Shaping a minibinder against small archaeal modifier protein 1

A protein surface that mixes exposed hydrophobic groups with charges poses a double problem. A partner has to cover the nonpolar part closely, while compensating any polar group it takes away from water. The site considered here, on small archaeal modifier protein 1 from Halobacteria, is such a surface, with phenylalanine, leucine, proline and valine lying among acidic and basic residues.

The target sequence is: MEWKLFADLAEVAGSRTVRVDVDGDATVGDALDALVGAHPALESRVFGDDGELYDHINVLRNGEAAALGEATAAGDELALFPPVSGG

The starting binder, 82 residues long, is: SNPYYYNAAFYEKNGYKVPPSIYKKLKEKGLKEKYIDRFFMDSARYREAFRIFYRYFQETGDFEEAVERAVEEVYRIIKAEQ

All structures and outcomes here are computed, so each change in binding is a prediction rather than a measurement. Each mutant is made from the baseline, the best design so far, and compared with it. Mutations always refer to the binder.

Y16F comes out far behind in the prediction. In the binder's first helix, Tyr16 forms a backbone-to-backbone hydrogen bond with target Val84. Phenylalanine lacks only the hydroxyl and could make the same bond, yet the mutant has no reliable bound position. The original contact does not explain the loss.

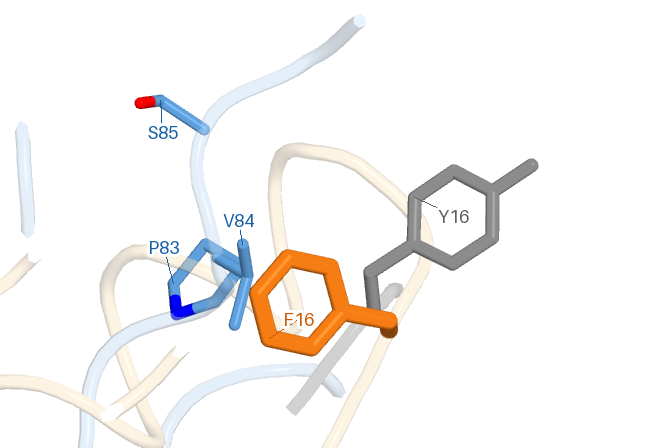
Y16F is overlaid on the baseline pose, with the old side chain in gray, the new one in orange and target Pro83, Val84 and Ser85 in blue. Dashes in these pictures mark polar contacts in a single prediction; the text counts only contacts that most of the models share.

With Y23I, predicted affinity falls steeply. Binder Tyr23, also in the first helix, rests against target Phe6, Leu60 and Phe81, whereas the mutant cannot be placed with confidence. Isoleucine is hydrophobic too, but probably lacks the reach and flat face needed to cover this patch.

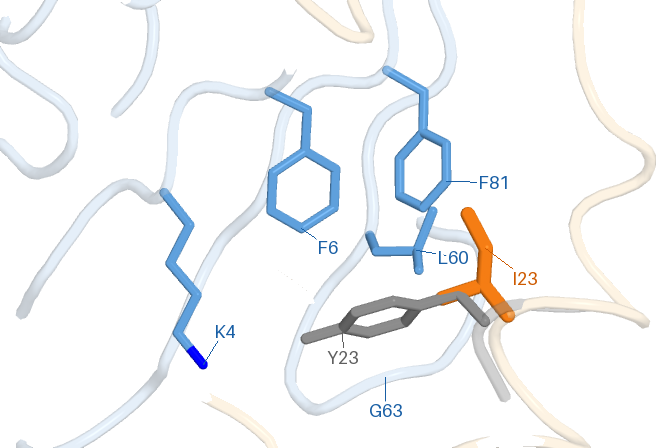
Y23I is laid onto the baseline pose beside target Phe6, Leu60 and Phe81.

The predicted effect of Y16I is strongly negative. No convincing complex remains to show the backbone bond to target Val84. Since both an aromatic and an aliphatic replacement fare badly, the tyrosine hydroxyl may matter, perhaps within the binder's own fold.

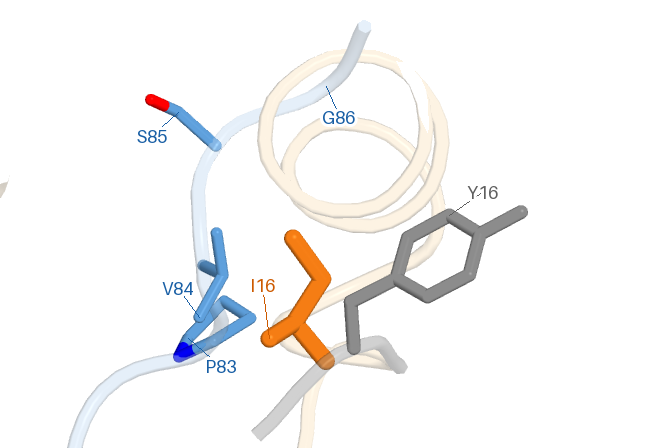
Y16I is superimposed on the baseline pose near target Pro83, Val84, Ser85 and Gly86.

S43E is much less likely to bind, by the model. In the binder's third helix, Ser43 touches target Ala7 and hydrogen bonds to Asp8, including its backbone, and to Glu11. The mutant's placement is uncertain. Glutamate plausibly clashes here, replacing a small hydrogen bond donor with a larger negative group beside two acids.

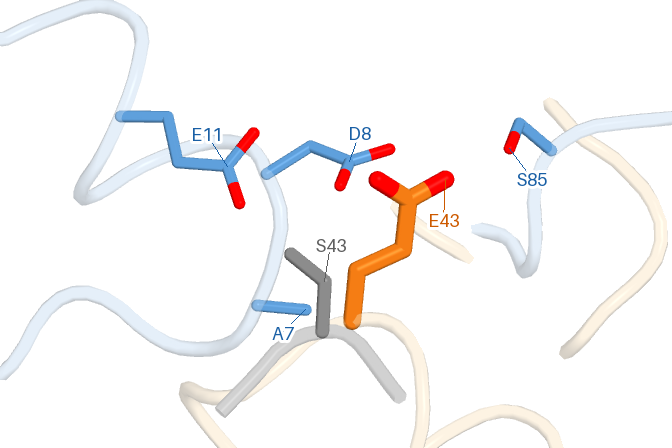
S43E is overlaid on the baseline pose with target Ala7, Asp8 and Glu11.

M41Q lowers predicted affinity sharply. Met41, in the binder's second helix, lies against target Lys4, Phe6 and Arg16, and with glutamine no dependable arrangement emerges. The two side chains are similar in length, which suggests that methionine's nonpolar character is what suits the ring and the carbon stems of the basic residues.

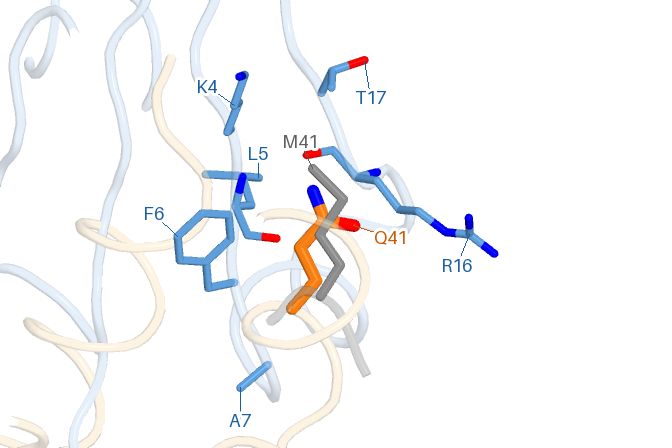
M41Q is laid onto the baseline pose among target Lys4, Phe6 and Arg16.

Together, E33Q, F40Y and R47E come out far behind in the prediction. In the baseline, binder Glu33 forms a salt bridge with target Lys4, though it also sits near target Glu77. Binder Phe40 contacts target Phe6 and Phe81, and binder Arg47 leans on target Val84. Losing the salt bridge or burying a new hydroxyl could hurt, but the mutant has no trustworthy pose and the causes cannot be separated.

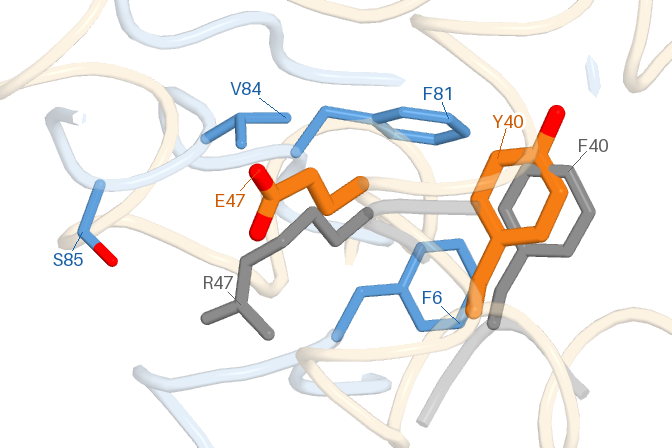
F40Y and R47E are superimposed on the baseline pose with target Phe6, Phe81 and Val84.

With R38E, predicted affinity rises steeply, and this mutant becomes the baseline. Arg38, in the binder's second helix, has no steady target contact, and the glutamate only grazes target Arg16. Direct contacts therefore explain little. Charges act over a distance, so the reversal may make this helix a better match for target Lys4 and Arg16.

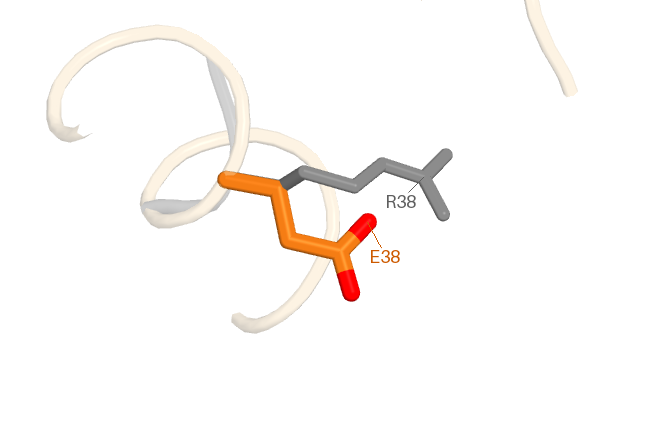
R38E is shown with no target residue close enough to be drawn.

The combination K17Q, Y46I and F50T has a negative predicted effect. Binder Gln17 keeps a hydrogen bond to target Asn58 but loses lysine's contacts with Asp55 and His56. In the third helix, binder Ile46 still meets target Ala7, Phe81 and Val84, but gives up tyrosine's packing against Phe6 and Pro82 and its bond to the Pro82 backbone. Binder Thr50 meets target Ser85 and Gly86 instead of Val84. Thinner hydrophobic coverage is a plausible cause, although no mutation is isolated.

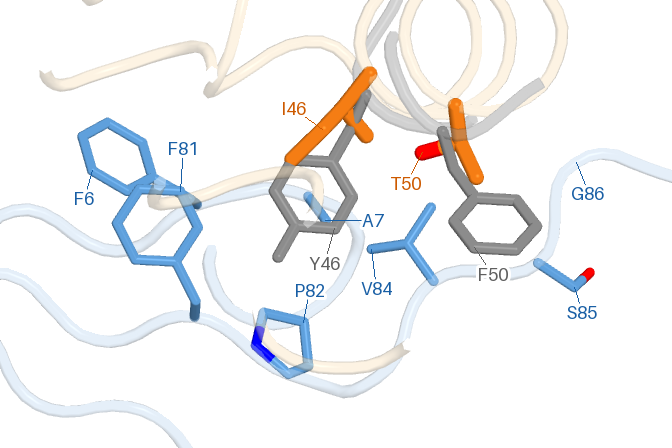
Y46I and F50T appear with target Phe6, Phe81, Pro82, Val84 and Ser85.

A mutant carrying K27T, D42F and Y46W is far less likely to bind, by the model. Binder Lys27 only brushes target Gly63, and the binder's loop residue Asp42 is similarly marginal to target Ala7 and Arg16. Binder Tyr46 is closely surrounded, so tryptophan may be too bulky there. With three changes and no reliable complex, that remains a guess.

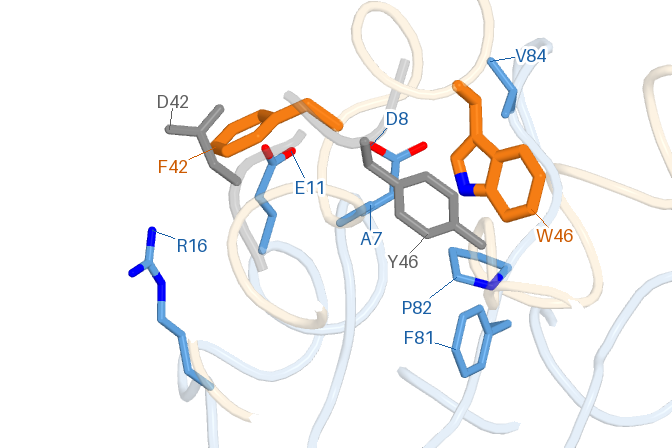
Y46W and D42F are overlaid on the baseline pose near target Ala7, Arg16, Phe81 and Pro82.

Y6E, K17Q and S21D together come out far ahead in the prediction, and join R38E in the baseline. Binder positions 6 and 21 make no steady target contact before or after, while Gln17 loses lysine's hydrogen bonds and scarcely reaches target Asn58. Binder Tyr16 trades its bond with target Val84 for packing against His56 and Pro83 and a backbone hydrogen bond to Asn58. Binder Phe40 loses contact with target Phe81. The rearrangement or the first helix's more negative charge may help, but no single mutation can take the credit.

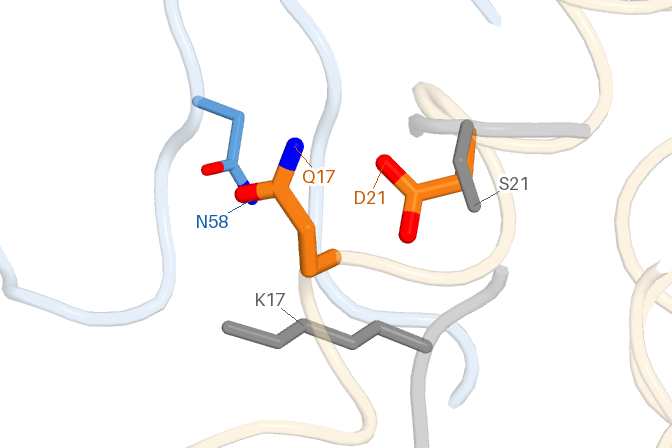
K17Q and S21D are shown with target Asn58, the old binder laid onto the new pose.

Predicted affinity falls heavily with E38R, F40L and Y46L. This mutant undoes the favorable charge reversal and removes two rings that contact target Phe6, leaving no well-defined binding position. The reversion is a likely contributor, given the result of R38E alone, so the cost of the leucines is unknown.

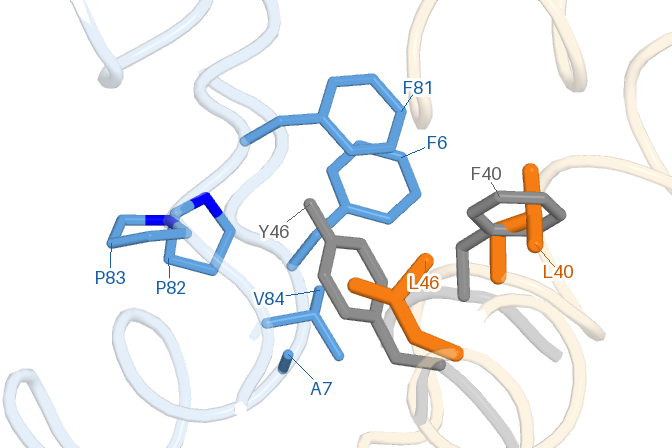
Y46L and F40L appear beside target Phe6, Ala7, Phe81 and Pro82.

For D37T, F40G and M41R, the predicted effect is strongly negative. Threonine cannot reproduce binder Asp37's salt bridge to target Lys4, glycine offers target Phe6 no side chain, and arginine brings positive charge toward target Lys4 and Arg16. Glycine may also loosen the second helix. Any of these could explain why the model finds no convincing fit.

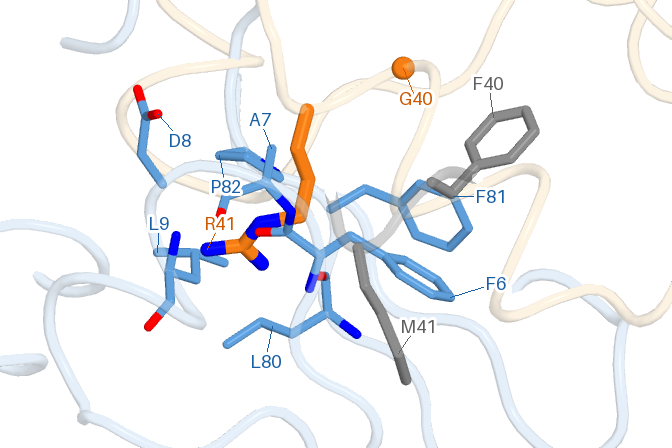
M41R and F40G are laid onto the baseline pose with target Phe6, Ala7 and Phe81.

M41Q, now made on the current baseline, again comes out far behind in the prediction. Methionine's packing against target Lys4, Phe6 and Arg16 once more gives way to an uncertain pose. Gains elsewhere apparently do not make up for a polar amide here.

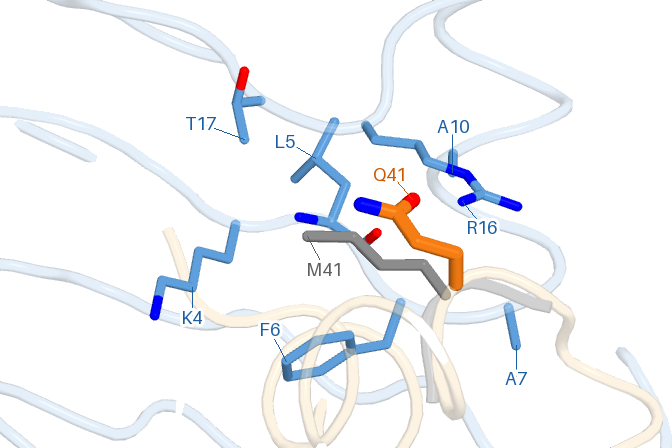
M41Q is superimposed on the baseline pose near target Lys4, Phe6, Ala10 and Arg16.

F40V makes binding much less likely, by the model. Valine retains both the contact with target Phe6 and the backbone hydrogen bond to Ala7, while binder Tyr16 abandons its newer contacts and returns to target Val84. The local contacts do not account for so large a loss. Valine may cover less surface, or its branching may suit the helix poorly.

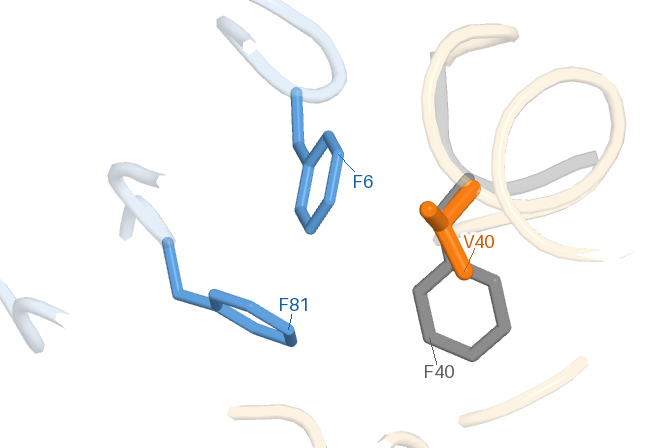
F40V is shown with target Phe6 and Phe81.

Y46V brings a large fall in predicted affinity. Of tyrosine's target partners, valine keeps only Ala7, losing Phe6, Phe81, Pro82 and Val84. Binder Ser43 also loses its hydrogen bonds to target Asp8. Although binder Phe40 regains target Phe81, the short side chain seems unable to fill the space that tyrosine spans.

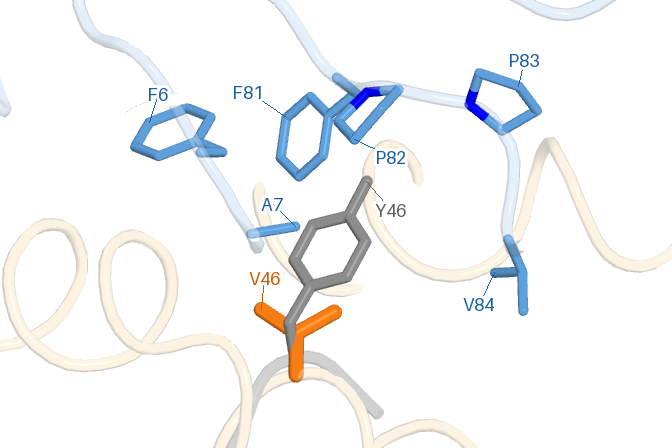
Y46V appears among target Phe6, Ala7, Phe81, Pro82 and Val84.

The set E38K, D42N and R47A comes out far behind in the prediction. Binder positions 38 and 42 lose their faint contacts with target Arg16, and Ala47 hardly reaches target Val84. Binder Tyr16 also loses its hold on target His56, Asn58 and Pro83. Less negative charge near target Arg16 would fit the R38E result, though reduced packing may contribute.

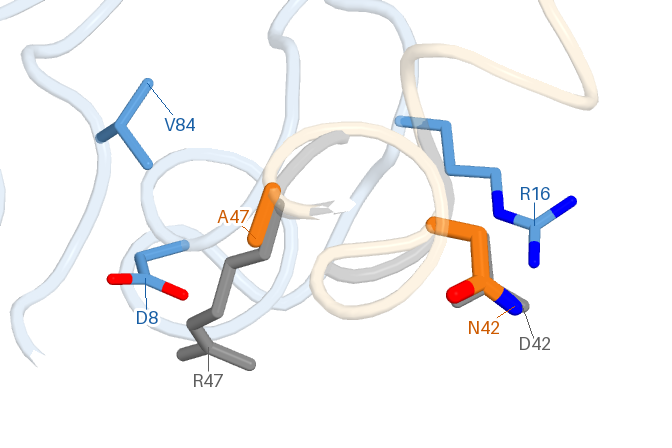
R47A and D42N are shown with target Asp8, Arg16 and Val84.

The best design overall carries Y6E, K17Q, S21D and R38E. It is far ahead of the start in the prediction, and its interface is modelled with confidence.

Its sequence is: SNPYYENAAFYEKNGYQVPPDIYKKLKEKGLKEKYIDEFFMDSARYREAFRIFYRYFQETGDFEEAVERAVEEVYRIIKAEQ

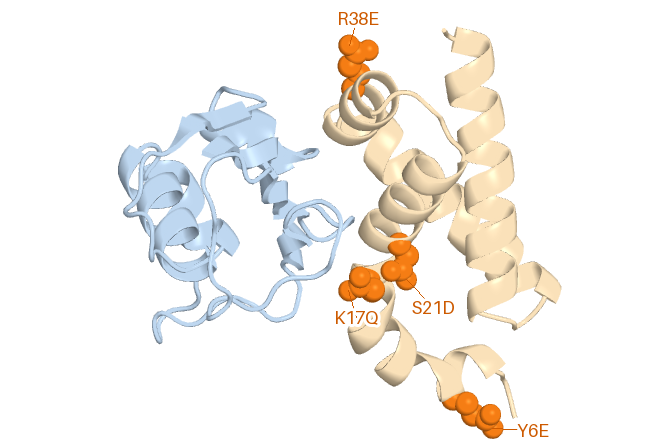
The whole final complex shows the target in pale blue and the binder in pale orange, with side chains that differ from the start as orange spheres.

For this target, the predictions favor an aromatic core of binder Tyr23, Phe40 and Tyr46 over the patch formed by target Phe6, Leu60 and Phe81, with Tyr46 also hydrogen bonding to the target's Pro82 backbone. They prefer tyrosine at binder position 16, nonpolar methionine at 41, and small, hydrogen bonding serine at 43. Around this core, binder Glu33 and Asp37 pair with target Lys4, binder Lys24 pairs with target Glu64, and binder Arg47 and Phe50 cover target Val84, although none of these is tested alone.

The predictions disfavor shrinking the core rings, making position 41 polar, or placing an acid against target Asp8 and Glu11. They favor keeping the core intact and adding negative charge at the binder's periphery, most clearly at position 38.